Mutations in a minibinder against an Actinomycetes ATPase

A helical tryptophan, with a phenylalanine and a tyrosine close by, marked the binding site on the target, an ATPase from Actinomycetes (the sequence used may be a single domain of it). The structures and binding outcomes described here were all predictions, with no measured affinities behind them.

Target sequence: MQSYDVVAVSAAPPAAVWTLLLDPQSWPEWSRIDALEPGRSQGLAAGRRDGVGATRAFRTGKVVSKERITALDPLRRFGYEGVENPRMSDYRAAVELRETPGGGTRIRWHGTYLARRGSRLFLPWYLRRFMRSMANGLAEYAATPDVLRGPLERPR

Starting minibinder, 89 residues: GLTPKEIEIKKYFKKLAETLKKAFERSGDENIKIMKELFEDVKSITPEQLRVVLKYAKMFKENAKDEETKKLLEEAMELLKELIAVVAR

Computed backbone of the complex, before any changes:
């Protein structure tokens, strides 16, 4: 059983961070993920506010990772699990949000997984770097003026 | 351009990738892809990260079912030890 646990701090309030987590189309905008694959996704919300059960297929390079939302505690915890990934199995993860004294957000992104046999040597190092980049990207992007103005004012 | 140290790191990376590809046969391509991404940023590689990889390589060797795989993992471990020394300089 392998794990990662990374922390980033955003100047943005939890609501801005939360909106981005629920919006799978935003993930390529703030992370190393190249694209959402709608044709391989299931149960996505029309309003870009996904709920429990939504299954998102994200592509980075040639790797597609499918992930299902398993639990939502509004503004506090975004829980999900891996459905399909060529590098790992039994993936379970959560993004936990806590408001900072200055009105920002502490983002804790952590997960556990079983690296597939051919990935065990380097996947823990790679995934920890990748997830640190994910948490930092989310933190930074949530604080941009476009996101702080809200979904109705964001370019599409 | 790469510094002489970074060129040396990439040489060890290439040998390590070749050895691991043989050791892991069908799944070696994913390890190679991951290694390529990690070693593209040679400035961010630390001895500590490589020591963790060495620990996992030892675990795989101890659990290997055949002699050829054990030998290849021993070779990978020696390459990792040399790479750690280069990175730490």
């Amino acid at each position: 059983m392998q794990s990662y646990d990374v922390v980033a701090v955003s100047a943005a309030p939890p609501a801005a961070v939360w909106t981005l987590l629920l919006d799978p189309q935003s993930w390529p905008e703030w992370s190393r993920i190249d694209a959402l694959e709608p044709g391989r996704s299931q149960g996505l919300a029309a309003g870009r506010r996904d709920g429990v059960g939504a299954t998102r297929a994200f592509r980075t390079g040639k790797v597609v990772s499918k992930e299902r939302i398993t639990a939502l505690d509004p503004l506090r915890r975004f829980g999900y699990e891996g459905v399909e990934n060529p590098r790992m199995s039994d993936y379970r993860a959560a993004v936990e949000l806590r408001e900072t004294p200055g009105g920002g957000t502490r983002i804790r992104w952590h997960g556990t997984y079983l690296a597939r046999r051919g990935s065990r040597l380097f996947l823990p190092w790679y995934l920890r770097r990748f997830m640190r980049s994910m948490a930092n990207g989310l933190a930074e992007y949530a604080a941009t003026p476009d996101v702080l103005r809200g979904p109705l004012e964001r370019p599409r | 351009g790469l510094t002489p140290k970074e060129i040396e790191i990439k040489k060890y990376f290439k040998k390590l990738a070749e050895t691991l590809k043989k050791a892991f046969e069908r799944s070696g391509d994913e390890n190679i892809k991951i290694m390529k991404e990690l070693f593209e940023d040679v400035k961010s590689i630390t001895p500590e990260q490589l020591r963790v990889v060495l620990k996992y390589a030892k675990m795989f060797k101890e659990n290997a079912k055949d002699e050829e795989t054990k030998k290849l993992l021993e070779e990978a471990m020696e390459l990792l030890k040399e790479l750690i020394a280069v990175v730490a300089r």

In the starting model, binder helices 2 and 3 gathered around target Trp125 and its neighbours Leu121, Phe122 and Tyr126, while acidic binder residues paired with target Arg87 and Arg129. Each trial made one mutation in the working design, meaning the highest-ranked sequence up to that point, and was compared with it.

(1) The first trial put leucine in place of Met35, a residue of binder helix 2 that rested against target Phe122. The mutation was predicted to be harmful and was not kept. No reliable binding pose emerged. Both side chains are hydrophobic, so the shorter, branched shape of leucine may have fitted the ring less well than flexible methionine.

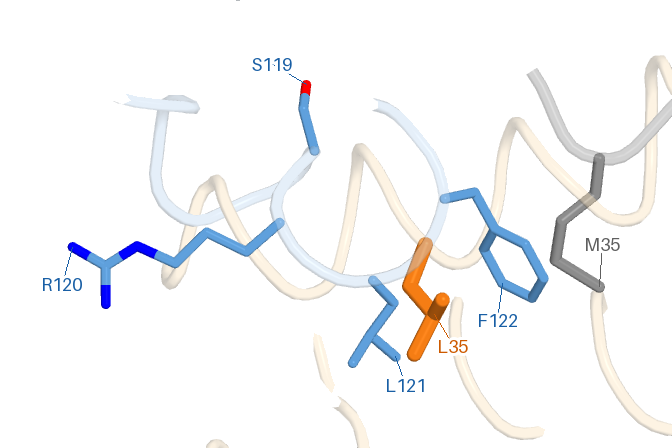
Leucine (orange) in place of binder Met35 (gray), overlaid on the earlier design's pose, with target Ser119, Arg120, Leu121 and Phe122 in blue. Each close-up shows one of several predicted models, with close polar atoms joined by dashes; the discussion ignores those that don't recur across predictions.

(2) Tryptophan was tried in place of Phe60, which lay in binder helix 3 against target Arg120 and Leu121. This variant ranked lower, and the starting sequence remained the working design. The complex could not be modelled with confidence, possibly because the larger ring system was hard to accommodate beside the target loop.

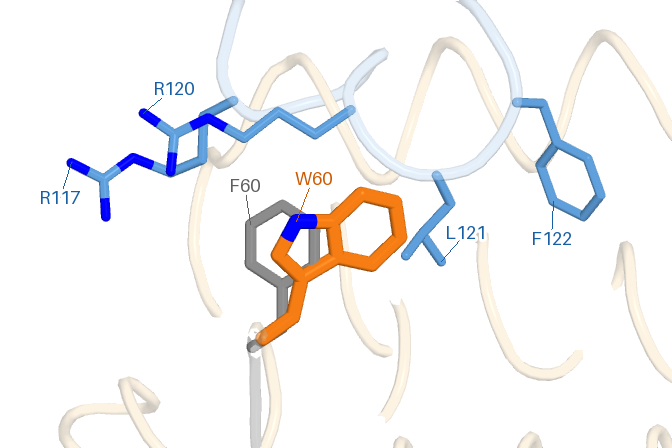
Tryptophan in place of binder Phe60, overlaid on the earlier design's pose, with target Arg117, Arg120, Leu121 and Phe122.

(3) Phenylalanine was introduced in place of Tyr56 in binder helix 3. The tyrosine had hydrogen-bonded to target Gln2 and contacted that residue, Leu121 and Pro124. The mutation was predicted to boost binding greatly and was carried forward. The pose shifted, setting Phe56 against target Leu121, Phe122 and Trp125. Binder Asn31 gained contact with Leu121, and binder Gln49 and the Ser44 backbone formed hydrogen bonds to target Arg129, while Leu20 and Phe24 of binder helix 1 left the interface. Removing the hydroxyl probably let the ring settle among nonpolar side chains, although the gain may have come from the rearrangement as a whole.

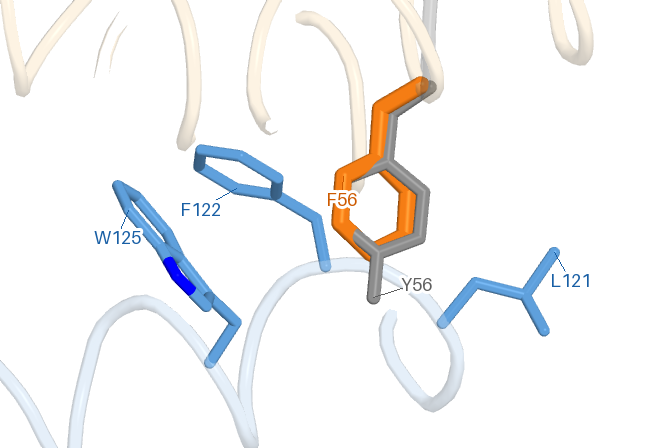
Phenylalanine in place of binder Tyr56, with the old binder superposed on the new pose beside target Leu121, Phe122 and Trp125.

(4) This trial put asparagine in place of Asp29, a binder loop residue that only grazed target Gly118. It was predicted to be beneficial, and Asn29 joined Phe56 in the working design. Asparagine made the same marginal contact, so the contacts did not explain the result. Removal of the negative charge may have suited the binder loop or its surroundings.

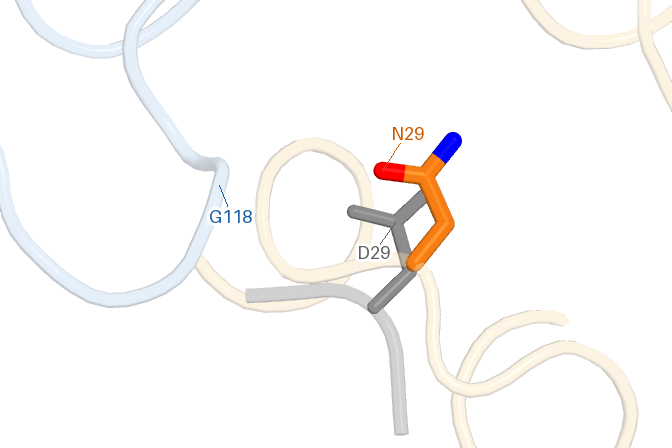
Asparagine in place of binder Asp29, near target Gly118.

(5) Tyrosine was tested in place of Phe60 in binder helix 3, which in the shifted pose contacted target Leu121 and Phe122. The variant ranked far lower and was set aside. Tyr60 scarcely reached either residue. A hydroxyl is costly to bury without a partner, and it may have kept the ring from lying against this nonpolar patch.

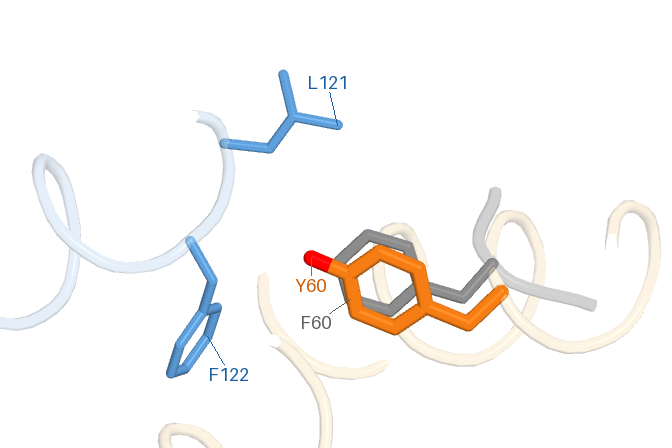
Tyrosine in place of binder Phe60, with target Leu121 and Phe122.

(6) Glu37 of binder helix 2 formed a salt bridge with target Arg87. Tyrosine in place of Glu37 was predicted to diminish binding and was not retained. The ring lay against target Val63 and Arg87, and binder Asp41 gained a hydrogen bond to target Tyr126. These additions apparently did not make up for the lost charge pair.

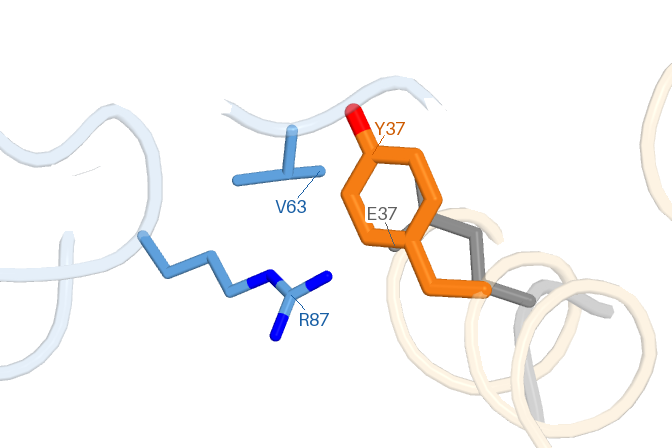
Tyrosine in place of binder Glu37, with target Val63 and Arg87.

(7) Histidine was put in place of Asn31 in binder helix 2. The asparagine hydrogen-bonded to the target backbone at Gly118, Leu121 and Phe122, and contacted Ser119, Leu121 and Phe122. The mutation was predicted to be deleterious and was dropped. His31 still bonded to the backbone, now at Gly118, Arg120 and Leu121, but binder Glu30, Val53 and Phe60 lost their contacts with target Ser119, Phe122 and Leu121, respectively. The bulkier ring seemed to hold the loop at the expense of packing elsewhere.

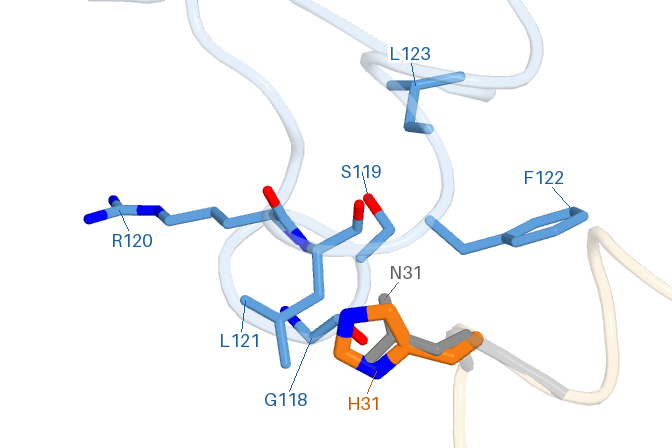
Histidine in place of binder Asn31, with target residues Gly118 through Leu123.

(8) Isoleucine was tried in place of Gln49, which reached from binder helix 3 to target Trp125 and Arg129 and hydrogen-bonded to the arginine. Predicted to be very harmful, the mutation was discarded. The modelled pose was uncertain. An isoleucine side chain cannot accept a hydrogen bond, which probably deprived Arg129 of a polar partner.

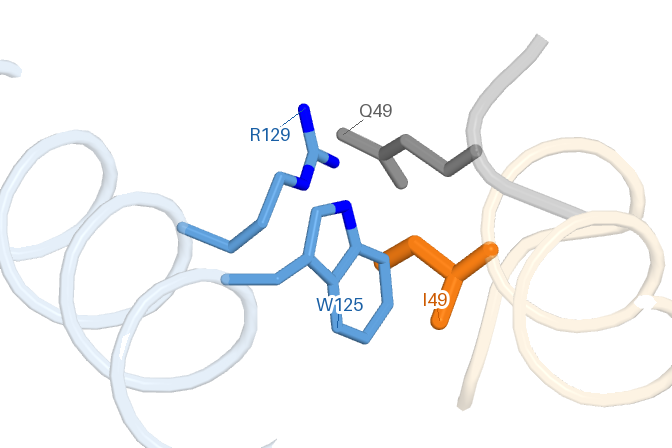
Isoleucine in place of binder Gln49, with target Trp125 and Arg129.

(9) Aspartate was then tried in place of Gln49, the same binder neighbour of target Trp125 and Arg129. This mutation was predicted to be roughly neutral, and the working design kept glutamine. Asp49 maintained contact with Trp125 and formed a salt bridge with Arg129. Together with trial 8, this suggested that the position needed an oxygen to offer the arginine, whether charged or not.

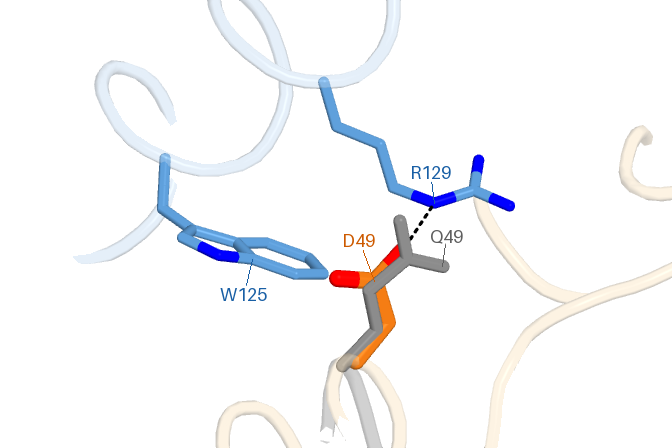
Aspartate in place of binder Gln49, with target Trp125 and Arg129.

(10) Proline was introduced in place of Glu37, the salt-bridge partner of target Arg87 in binder helix 2. The variant ranked much lower and was not kept. It had no dependable pose. Like tyrosine, proline removed the charge, but it also lacks the backbone amide hydrogen that a helix uses, which may account for the larger penalty.

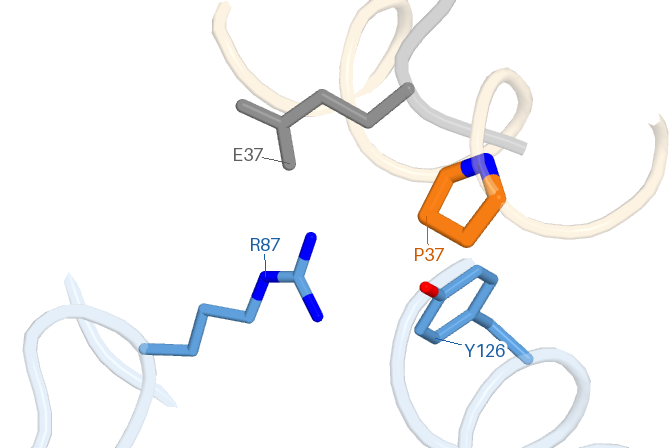
Proline in place of binder Glu37, overlaid on the earlier design's pose, with target Arg87 and Tyr126.

(11) Leu38 of binder helix 2 sat against target Trp125 and Tyr126. Phenylalanine in place of Leu38 was predicted to diminish binding sharply, so leucine stayed. The new ring touched target Phe122, Trp125, Tyr126 and Arg129, while binder Val53 lost contact with Phe122. Despite its wider reach, the ring may have crowded the aromatic cluster and disturbed the fit of helix 3.

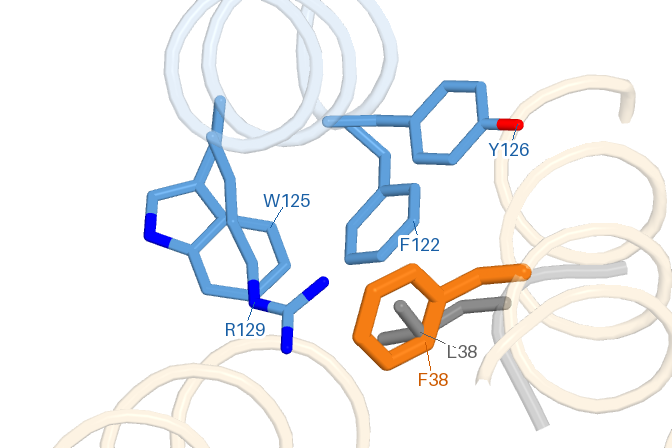
Phenylalanine in place of binder Leu38, with target Phe122, Trp125, Tyr126 and Arg129.

(12) This trial put glycine in place of Glu30, which lay early in binder helix 2 against target Arg117 and Ser119. It was predicted to be strongly deleterious and was rejected. The binder could not be placed with any certainty. Glycine left no side chain to meet the target loop, and its flexibility may also have loosened the helix next to binder Asn31.

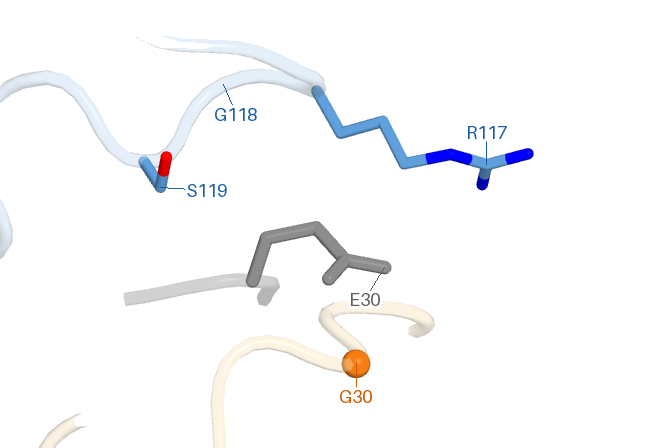
Glycine in place of binder Glu30, overlaid on the earlier design's pose, with target Arg117, Gly118 and Ser119.

(13) Aspartate was tested in place of Ile34, a residue of binder helix 2 nestled among target Phe122, Leu123 and Tyr126. The result ranked far lower, leaving the working design unchanged. No convincing complex was obtained. The likely cause was the loss of hydrophobic packing, compounded by the cost of taking a charge out of water.

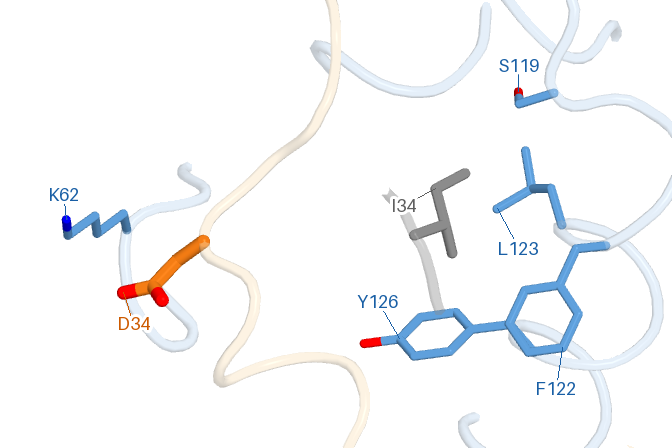
Aspartate in place of binder Ile34, overlaid on the earlier design's pose, with target Lys62, Ser119, Phe122, Leu123 and Tyr126.

(14) Tryptophan was put in place of Val42, a binder loop residue that only brushed target Arg32 and Arg129. The mutation was predicted to be highly harmful and was not adopted. The pose was unreliable, and the faint contacts of valine did not explain so large an effect. Tryptophan may have clashed with the target or distorted the turn between binder helices 2 and 3.

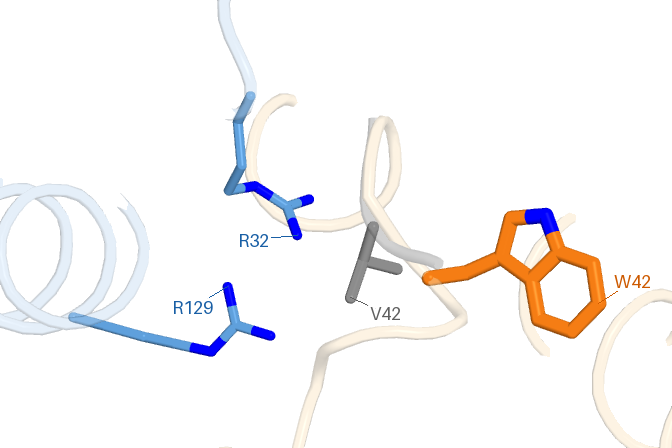
Tryptophan in place of binder Val42, overlaid on the earlier design's pose, with target Arg32 and Arg129.

(15) Methionine was tried in place of Phe60, the ring in binder helix 3 that met target Leu121 and Phe122. It was predicted to diminish binding greatly, and phenylalanine was retained. The modelling gave no trustworthy arrangement of the two chains. Since tryptophan and tyrosine had also ranked lower, the position appeared to favor a flat, nonpolar ring of just this size.

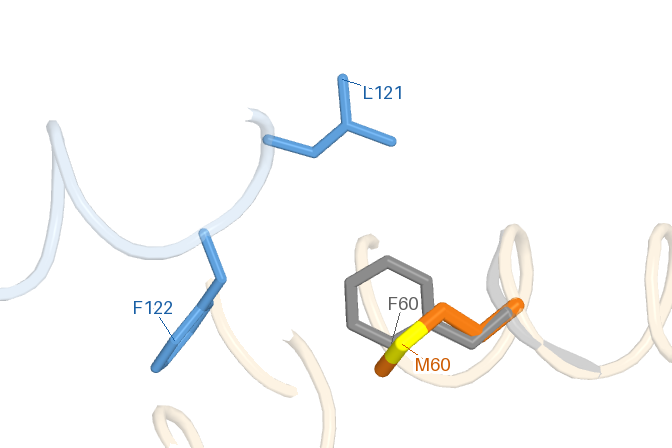
Methionine in place of binder Phe60, overlaid on the earlier design's pose, with target Leu121 and Phe122.

(16) Isoleucine was introduced in place of Met35, where binder helix 2 touched target Phe122. This variant ranked much lower and was dropped. Its contacts could not be assigned confidently. As with leucine in trial 1, a branched side chain may have been unable to follow the path that methionine took to the ring.

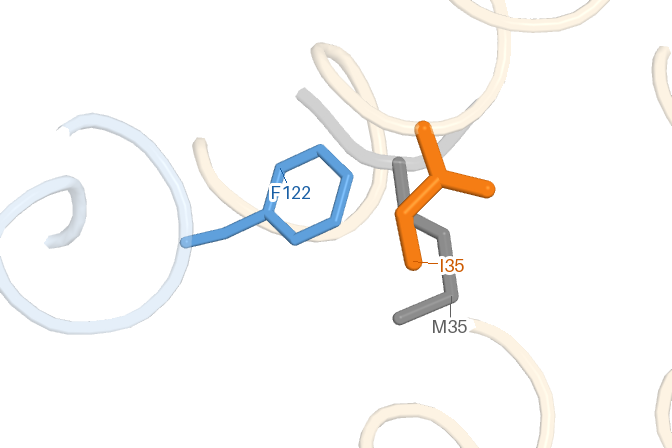
Isoleucine in place of binder Met35, with target Phe122.

(17) Tyrosine was next put in place of Met35, at the same binder contact with target Phe122. The mutation was predicted to be severely deleterious, and methionine remained. The binding mode was left in doubt. With a bulky ring and two branched side chains all disfavored, the space probably suited a slender, flexible one.

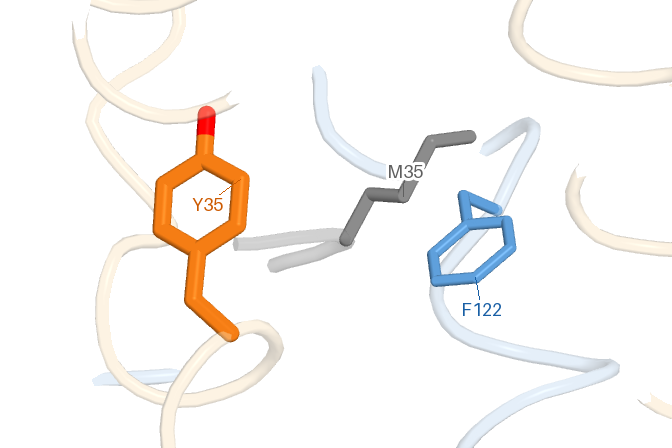
Tyrosine in place of binder Met35, overlaid on the earlier design's pose, with target Phe122.

(18) Asp41, at the end of binder helix 2, made a backbone hydrogen bond to target Arg32. Alanine in place of Asp41 was predicted to be helpful and entered the working design. Ala41 itself only skimmed target Thr60 and Gly61. Elsewhere, binder Glu37 gained contact with target Val63 and binder Lys43 formed a salt bridge with target Asp34, while binder Leu38 lost contact with target Trp125. The benefit was probably indirect, with a small, uncharged, helix-favoring residue letting its neighbours settle against the target strands.

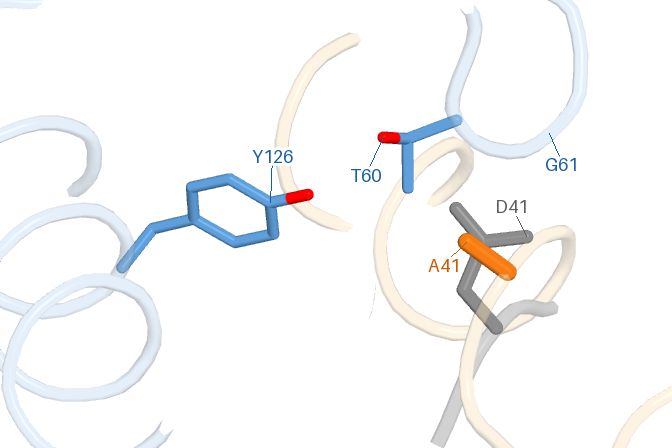
Alanine in place of binder Asp41, with target Thr60, Gly61 and Tyr126.

The best design overall carried phenylalanine in place of Tyr56, asparagine in place of Asp29 and alanine in place of Asp41. It ranked far higher than the starting design, and its interface was predicted with confidence.

Final sequence: GLTPKEIEIKKYFKKLAETLKKAFERSGNENIKIMKELFEAVKSITPEQLRVVLKFAKMFKENAKDEETKKLLEEAMELLKELIAVVAR

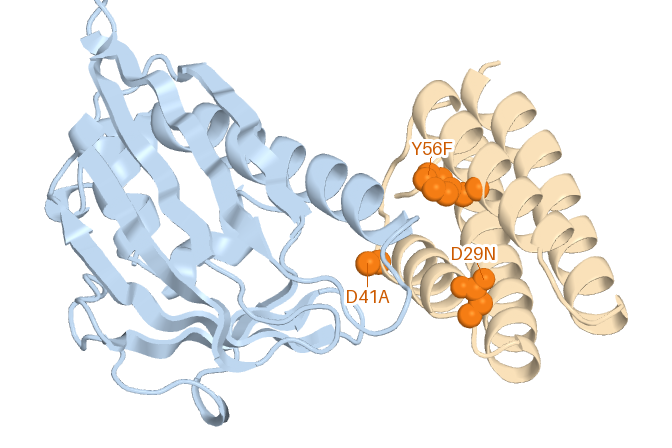
The whole final complex, with the target in pale blue, the binder in pale orange and the side chains that differ from the start as orange spheres.

Taken together, the predictions favored a closely fitted hydrophobic surface over target Leu121, Phe122, Leu123, Trp125 and Tyr126. Binder helix 2 supplied a nonpolar Ile34, an unbranched Met35 and a moderately sized Leu38. Helix 3 supplied phenylalanines at positions 56 and 60, each strongly preferred to tyrosine, along with Val52 and Val53, which were not varied.

Around this core, the predictions favored matched polar partners on the binder: a compact Asn31 for the target loop backbone, glutamate rather than glycine at position 30 beside that loop, an acidic residue at 37 for target Arg87, and glutamine or aspartate at 49 for target Arg129. Binder Lys43, also unvaried, paired with target Asp34. At the peripheral binder positions 29 and 41, asparagine and alanine, respectively, were preferred to aspartate. The changes to avoid in the binder, as modelled, were larger rings at 31, 35, 38, 42 and 60, branching at 35, loss of the ring at 60, an acidic side chain at 34, glycine or proline at the helix 2 positions tested, and removal of the polar partners of target Arg87 and Arg129.